A minibinder for a Bacillota phage protein

The target is a phage protein from Bacillota.

Target sequence: MARNTLKDLNNHLFEQLERLNDDEIQGEKLKEEVERARAMASIATKIIENGNLVLRAKKVMYEQGKEEVPTMLEG

Starting binder sequence: SLKEAAETFYEIAENWEKIIRKLEKILEKLEKEGSPESLIKSVEALLEESEKGKEKAKESAELLEEEEEEEEAEEQ

Backbone model:
């Protein structure tokens, strides 16, 4: 499910950041690792935001007697 | 269950908190060392994205907890 994938992505990001805390990584290599971490963080954040939008849409739908919910929120 | 899903998102938020704390330390080291501004900006951007990740994970957990409470009330 999406939350398991997100948890795996967060753990992977955390492991990469552990190496950034090491003095052995400096200069351009550090910048490359930071940029990679940014990309992963952005993907993780977008997955969470999409999940939140889906949760909010479901809550509104149940409260309003199941109006047709725009499925375009899935993206 | 909804409670287990909420706990998973709180765990994700805690992981984001750890990421934030490490990034803050890395940022302090880069500023102290006089690192290039472009690298400092990249770390700052990652820190901002991580804070968003933490907040959104907490929001997901809170929404799931509210849904669980509503389901329990409706079943009674």
């Amino acid at each position: 499910m999406a939350r398991n994938t997100l948890k795996d992505l967060n753990n992977h990001l955390f492991e990469q950041l552990e190496r950034l805390n090491d003095d052995e990584i400096q200069g351009e290599k550090l910048k490359e690792e930071v940029e990679r971490a940014r990309a992963m963080a952005s993907i993780a954040t977008k997955i969470i935001e999409n999940g939140n939008l889906v949760l909010r849409a479901k809550k509104v739908m149940y409260e309003q007697g199941k109006e047709e919910v725009p499925t375009m929120l899935e993206g | 269950s909804l409670k287990e899903a909420a706990e998973t998102f709180y765990e994700i938020a805690e992981n984001w908190e750890k990421i934030i704390r490490k990034l803050e330390k890395i940022l302090e080291k880069l500023e102290k060392e006089g690192s290039p501004e472009s690298l400092i900006k990249s770390v700052e951007a990652l820190l901002e994205e991580s804070e968003k990740g933490k907040e959104k994970a907490k929001e997901s957990a809170e929404l799931l907890e509210e849904e669980e409470e509503e389901e329990e009330a409706e079943e009674q």

All structures and binding effects described here are computed, and none has been measured.

Round 1 makes the binder substitutions K22→R and K56→R, and computed binding holds about level. R22 keeps the salt bridge to target E18 but leaves F14. R56 preserves the contacts with target I48 and N52 and adds E49, while the binder's own E49 loses its hydrogen bond to target T45. These small trades may cancel, and the starting design remains the running best.

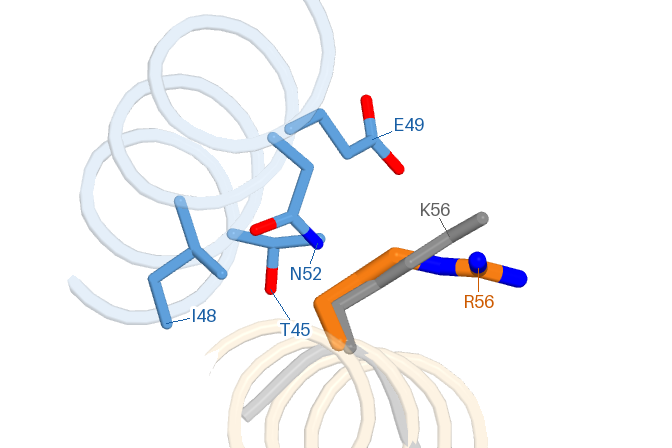
Binder K56→R near target T45, I48, E49 and N52, with the old side chain gray, the new one orange and target residues blue. Throughout, dashed lines are the polar contacts of just the one model drawn; only those that persist from model to model count as bonds in the text.

Round 2 tries L46→A, and computed binding goes down. The leucine lies against target A37 and R38, a surface that alanine's methyl group probably covers less well. The variant cannot be placed reliably on the target and is dropped.

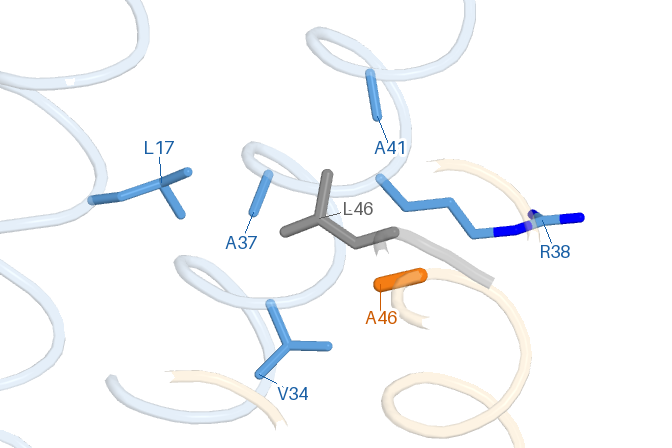
Binder L46→A near target V34, A37, R38 and A41.

With S60→A in round 3, computed binding goes up. Serine's hydrogen bond to target N52 gives way to glancing contact with I48, N52 and L55, and binder L63 now reaches target N52. A small nonpolar group may suit this partly hydrophobic patch better than a hydroxyl. The variant becomes the running best.

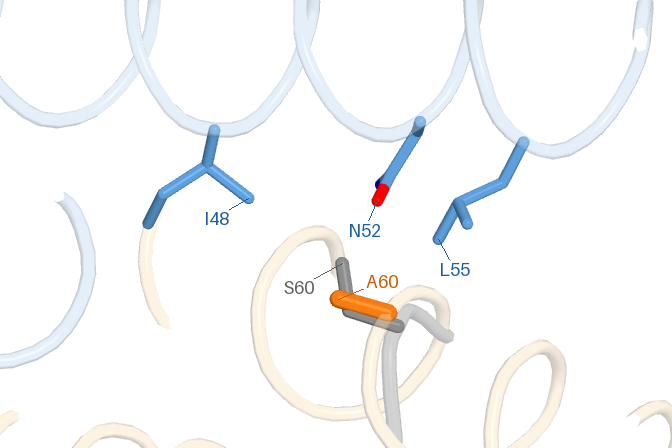
Binder S60→A beside target I48, N52 and L55.

Round 4 pairs L23→I with L63→H, and computed binding goes down sharply. In the running best, L23 touches target L17, and L63 rests on target N52 and L55. Isoleucine branches closer to the backbone and histidine is more polar, so either could spoil the fit. No dependable complex emerges, and both leucines stay.

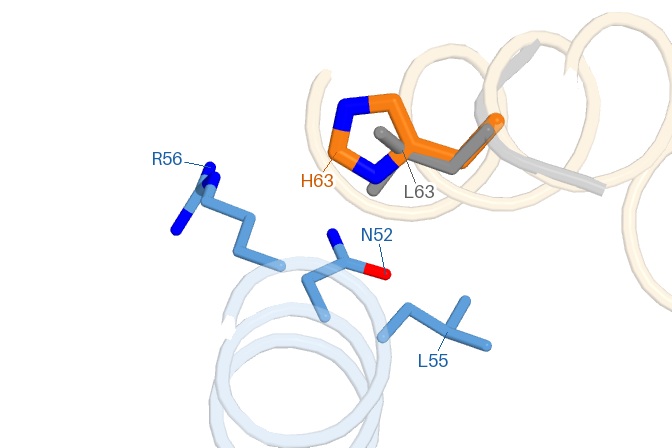
Binder L63→H, laid onto the earlier design's pose, with target N52, L55 and R56.

Round 5 combines A5→G, K22→Q and E59→K. Computed binding goes far down, and the set is discarded. A5 had touched target R3, while K22 and E59 had formed salt bridges with target E18 and R56, respectively. The variant's position is uncertain, but it has neutralized one bridging charge, reversed the other and added a glycine that could loosen the first helix.

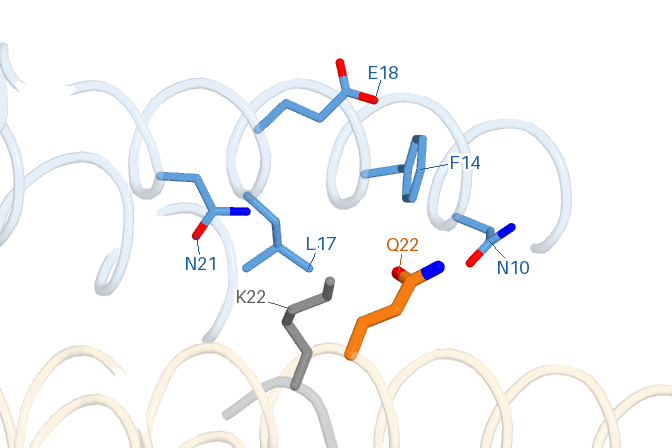
Binder K22→Q near target F14, L17, E18 and N21.

Round 6 tests E59→K alone, and computed binding goes down steeply. Glutamate lies against target N52 and pairs with R56, whereas lysine leaves the binding mode unresolved. This substitution is enough for a large predicted loss, plausibly because it sets a positive charge against the arginine. E59 stays.

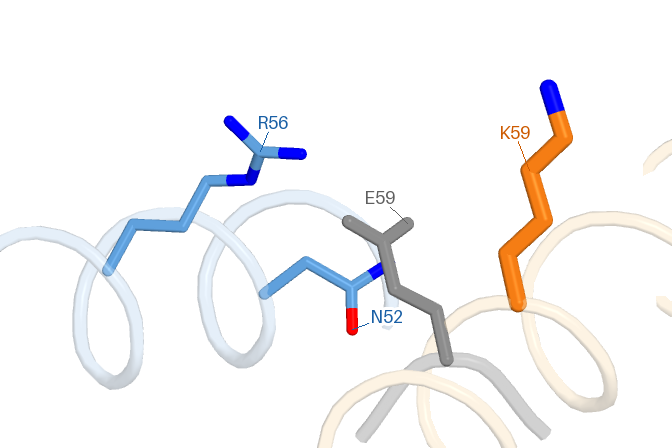
Binder E59→K with target N52 and R56.

In round 7, T8→M, L63→G and E74→K enter together, and computed binding goes down. T8 had contacted target R3, L63 had covered target N52 and L55, and E74 had hydrogen-bonded to target Y62. Glycine removes a side chain and tends to weaken helices, but without a trustworthy structure or separate tests the cause remains open. None is kept.

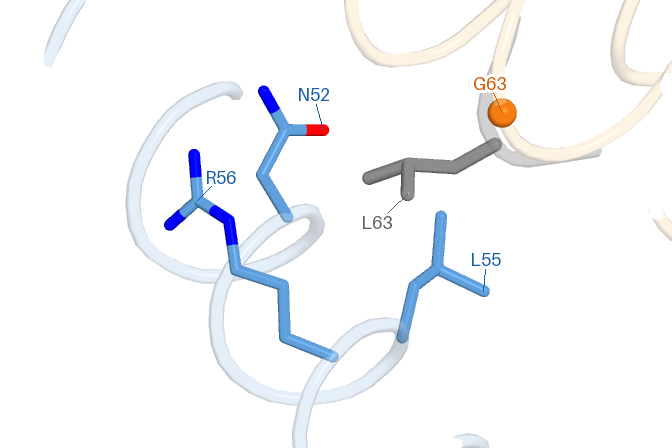
Binder L63→G, overlaid on the earlier design's pose, with target N52, L55 and R56.

Round 8 brings S38→T, A57→V and A60→S. Computed binding goes down, leaving the running best unchanged. S38 only grazes target K31, as A57 does target I48, and their replacements cannot be located with confidence. Restoring S60 undoes the favorable substitution of round 3 and probably contributes, though the bulkier threonine and valine may also matter.

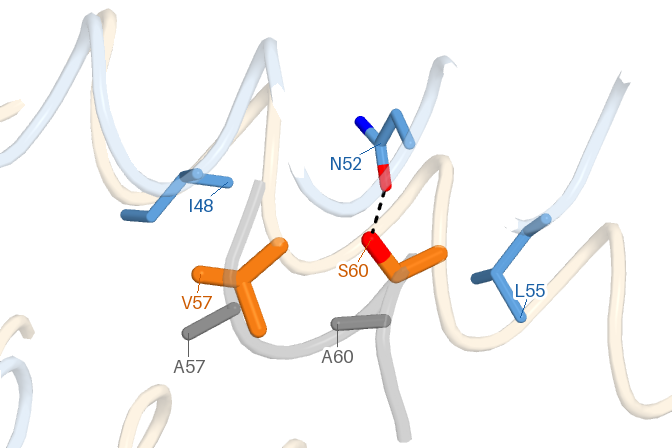
Binder A60→S and A57→V near target I48, N52 and L55.

Round 9 introduces K22→R, V43→A and E70→R, and computed binding goes up. R22 lies against target L17 and E18 without lysine's salt bridge, and A43 scarcely reaches target V34, where valine had packed. R70 stays on target Y62 but gives up glutamate's salt bridge to K59. These contacts do not explain the gain. All three substitutions carry forward.

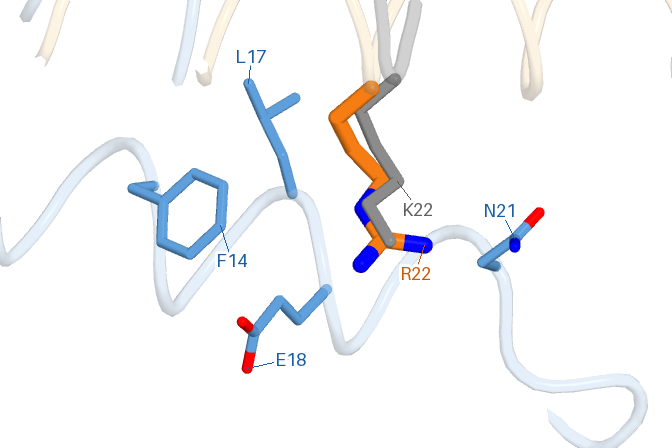
Binder K22→R near target F14, L17, E18 and N21.

With A45→Q, L46→D and E59→D in round 10, computed binding goes down a long way. No reliable arrangement is found, and all are rejected. A45 and L46 had both leaned on target R38, with L46 also on A37, and burying a carboxylate there could be costly. D59 keeps its charge but may be too short to maintain glutamate's bonds to target N52 and R56.

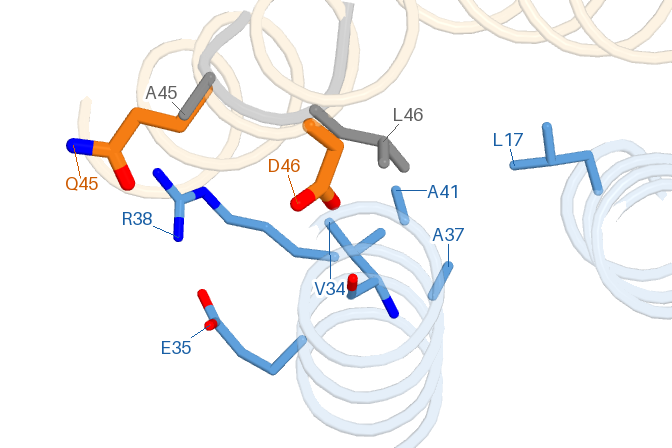
Binder L46→D and A45→Q, laid onto the earlier design's pose, near target V34, A37, R38 and A41.

Round 11 makes R22→D and L39→Y. Computed binding goes up, and both join the running best. D22 trades packing against target L17 and E18 for hydrogen bonding to N21, despite sitting near the like charge of E18. Y39 keeps target K31 but exchanges L30 and V34 for G27 and E28. Elsewhere, binder N15 gains a hydrogen bond to target N10, binder K29 bonds to the backbone of target I25, and binder L30 meets target L30. Together these gains may outweigh the repulsion.

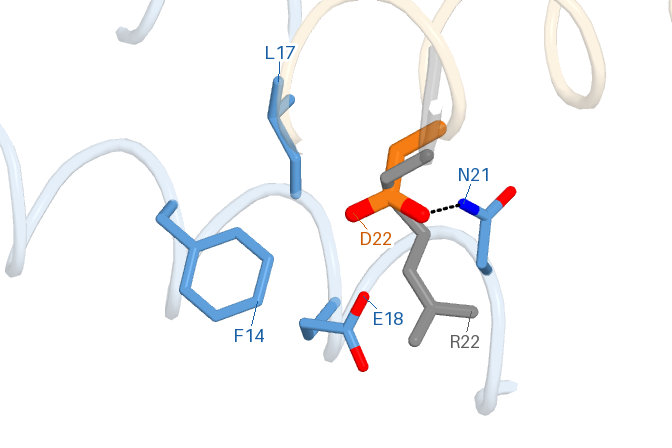
Binder R22→D near target F14, L17, E18 and N21.

Round 12 applies L46→A to this running best, and computed binding goes down markedly. Alanine holds target R38 but loses A37. Binder L23, I26 and G53 pick up contacts, while binder A5, T8 and F9 all leave target R3, suggesting that the smaller side chain lets the whole binder shift. The substitution is not adopted.

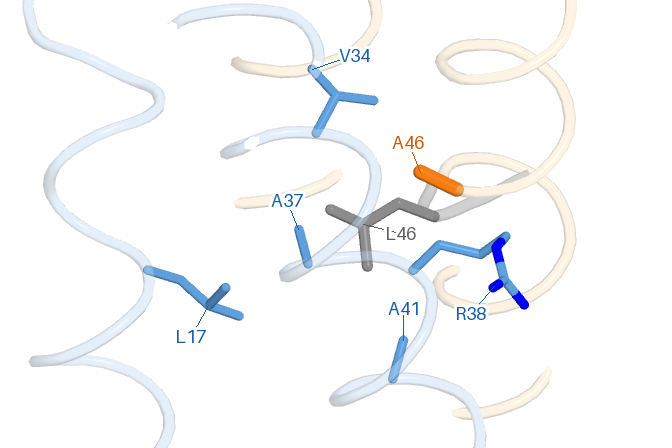
Binder L46→A with target L17, V34, A37, R38 and A41.

Round 13 tries W16→F, K18→M and I19→M, and computed binding goes down. Tryptophan spans target L13, A41, A44 and T45, of which phenylalanine retains only L13. Position 18 moves from target F14 to L17, and position 19 from target L13, F14 and L17 to L20. Losing the broad indole ring is a plausible cause, though it is not tested alone. The running best stands.

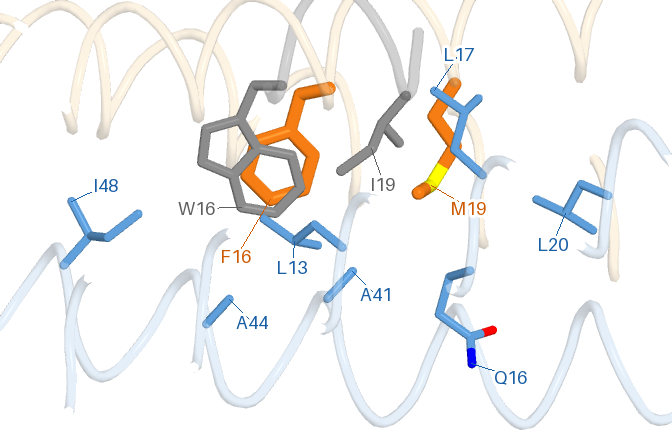
Binder W16→F and I19→M among target L13, L17, L20, A41 and A44.

For E11→D, K29→E and L63→F in round 14, computed binding goes down heavily. Aspartate shortens the side chain that pairs with target K7, glutamate cannot donate lysine's hydrogen bond to the target I25 backbone, and phenylalanine may crowd target N52 and L55. The modelled complex is too uncertain to separate these possibilities, and the set is dropped.

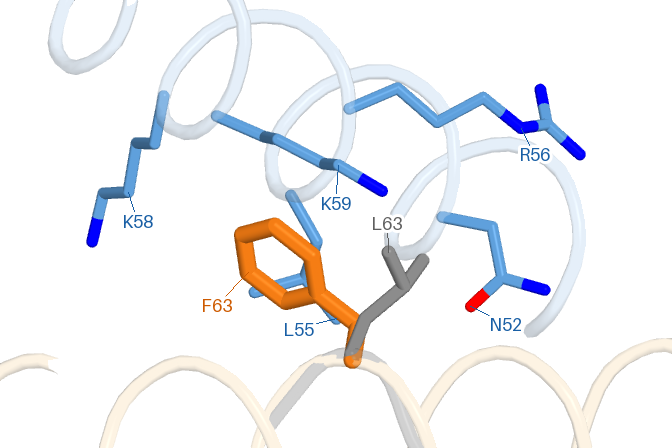
Binder L63→F, overlaid on the earlier design's pose, near target N52, L55, R56 and K59.

Round 15 couples F9→L with E49→A, and computed binding goes far down. F9 had reached target R3, L6 and I48, while binder E49 had lain along target A41, S42 and T45, hydrogen-bonding to the threonine. Both replacements are smaller and may leave gaps, although the variant has no well-defined placement. Neither is retained.

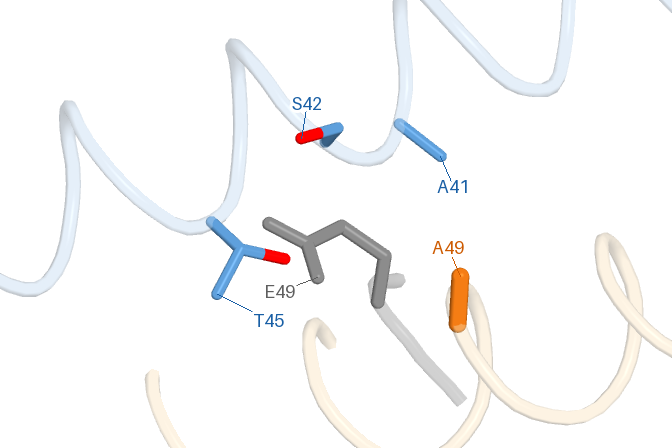
Binder E49→A beside target A41, S42 and T45.

Round 16 makes N15→T, L30→W and A45→S, and computed binding goes up. T15 keeps the hydrogen bond to target N10, loses that to N11 and adds packing against L13 and F14, as suits a side chain with both hydroxyl and methyl groups. W30 extends from target L30 to K31, and S45 adds a hydrogen bond to target R38. Any of these could help, and all carry forward.

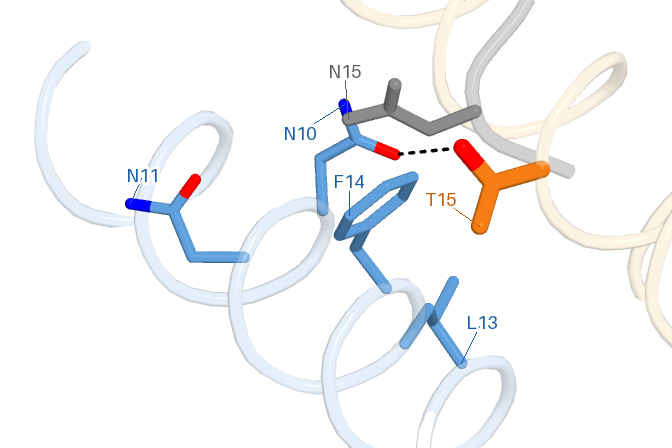
Binder N15→T with target N10, N11, L13 and F14.

In round 17, D22→R accompanies L46→A. Computed binding goes up, giving a new running best. R22 leaves target L17, still bonds to N21 and adds a hydrogen bond to the L20 backbone. A46 loses target V34 and A37, but binder L23, I26 and W30 all close onto V34. That cover, which includes a tryptophan absent in rounds 2 and 12, may make alanine tolerable here. Alternatively, R22 may simply outweigh its cost.

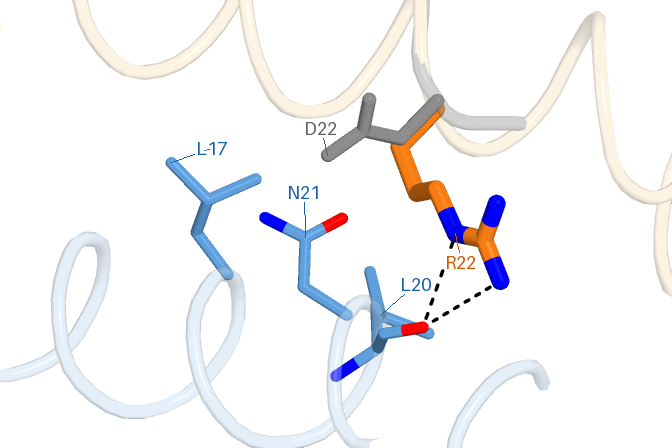
Binder D22→R beside target L17, L20 and N21.

Round 18 tests I19→A, E66→Q and R70→K, and computed binding goes down. Where isoleucine packed against target L13 and L17, alanine only brushes L17. Q66 turns a salt bridge with target K59 into a hydrogen bond, and K70 keeps target Y62 but loses K59. The bonds from binder E59 to target N52 and from binder E67 to target K58 also disappear. The cost may be shared, and none of the substitutions is kept.

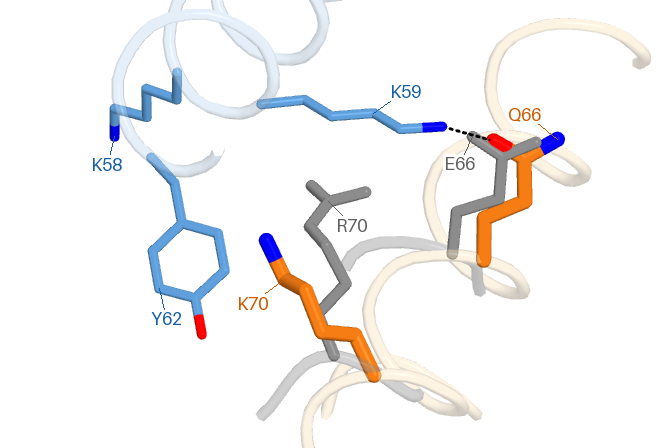
Binder R70→K and E66→Q near target K58, K59 and Y62.

The best design overall comes from round 17, with computed binding far above that of the start. Its net substitutions are N15→T, K22→R, L30→W, L39→Y, V43→A, A45→S, L46→A, S60→A and E70→R.

Final binder sequence: SLKEAAETFYEIAETWEKIIRRLEKILEKWEKEGSPESYIKSAESALEESEKGKEKAKEAAELLEEEEEREEAEEQ

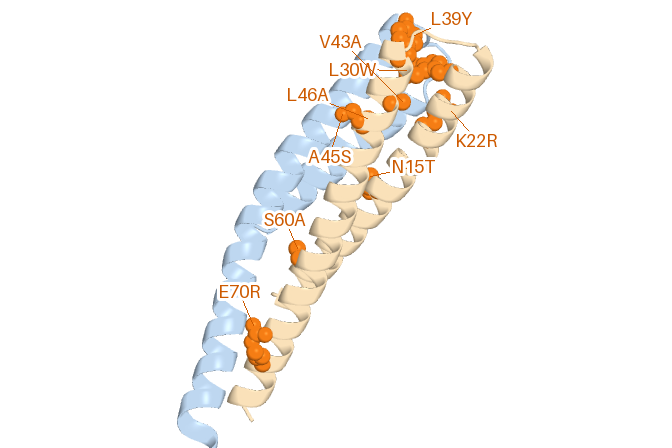
The whole final complex, with the target pale blue, the binder pale orange and side chains that differ from the start as orange spheres.

The predictions favor a binder whose first helix lays substantial nonpolar side chains along the target's helices: F9 and I12 at target L6, W16 between target L13 and A44, I19 at target L13 and L17, and L23, I26 and W30 around target V34. Alongside them, the best design uses residues that both pack and hydrogen-bond, with T15 at target N10, R22 at target L20 and N21, and Y39 at target G27 and E28. Most of these preferences are inferred from contacts and grouped substitutions, and position 22 accepts either charge in a suitable setting.

On the second helix, the clearest predicted preferences are glutamate at 59, facing target R56, and alanine over serine at 60. The models also favor keeping E49 near target S42, leucine at 63 on target L55, and glutamates at 66 and 67 opposite target K59 and K58. They argue against a positive charge at 59 and, less directly, against shrinking 9, 16, 19 or 49, or putting glycine or an aromatic ring at 63. Trimming L46 alone lowers computed binding, and alanine there is favored only in a design where other side chains cover target V34.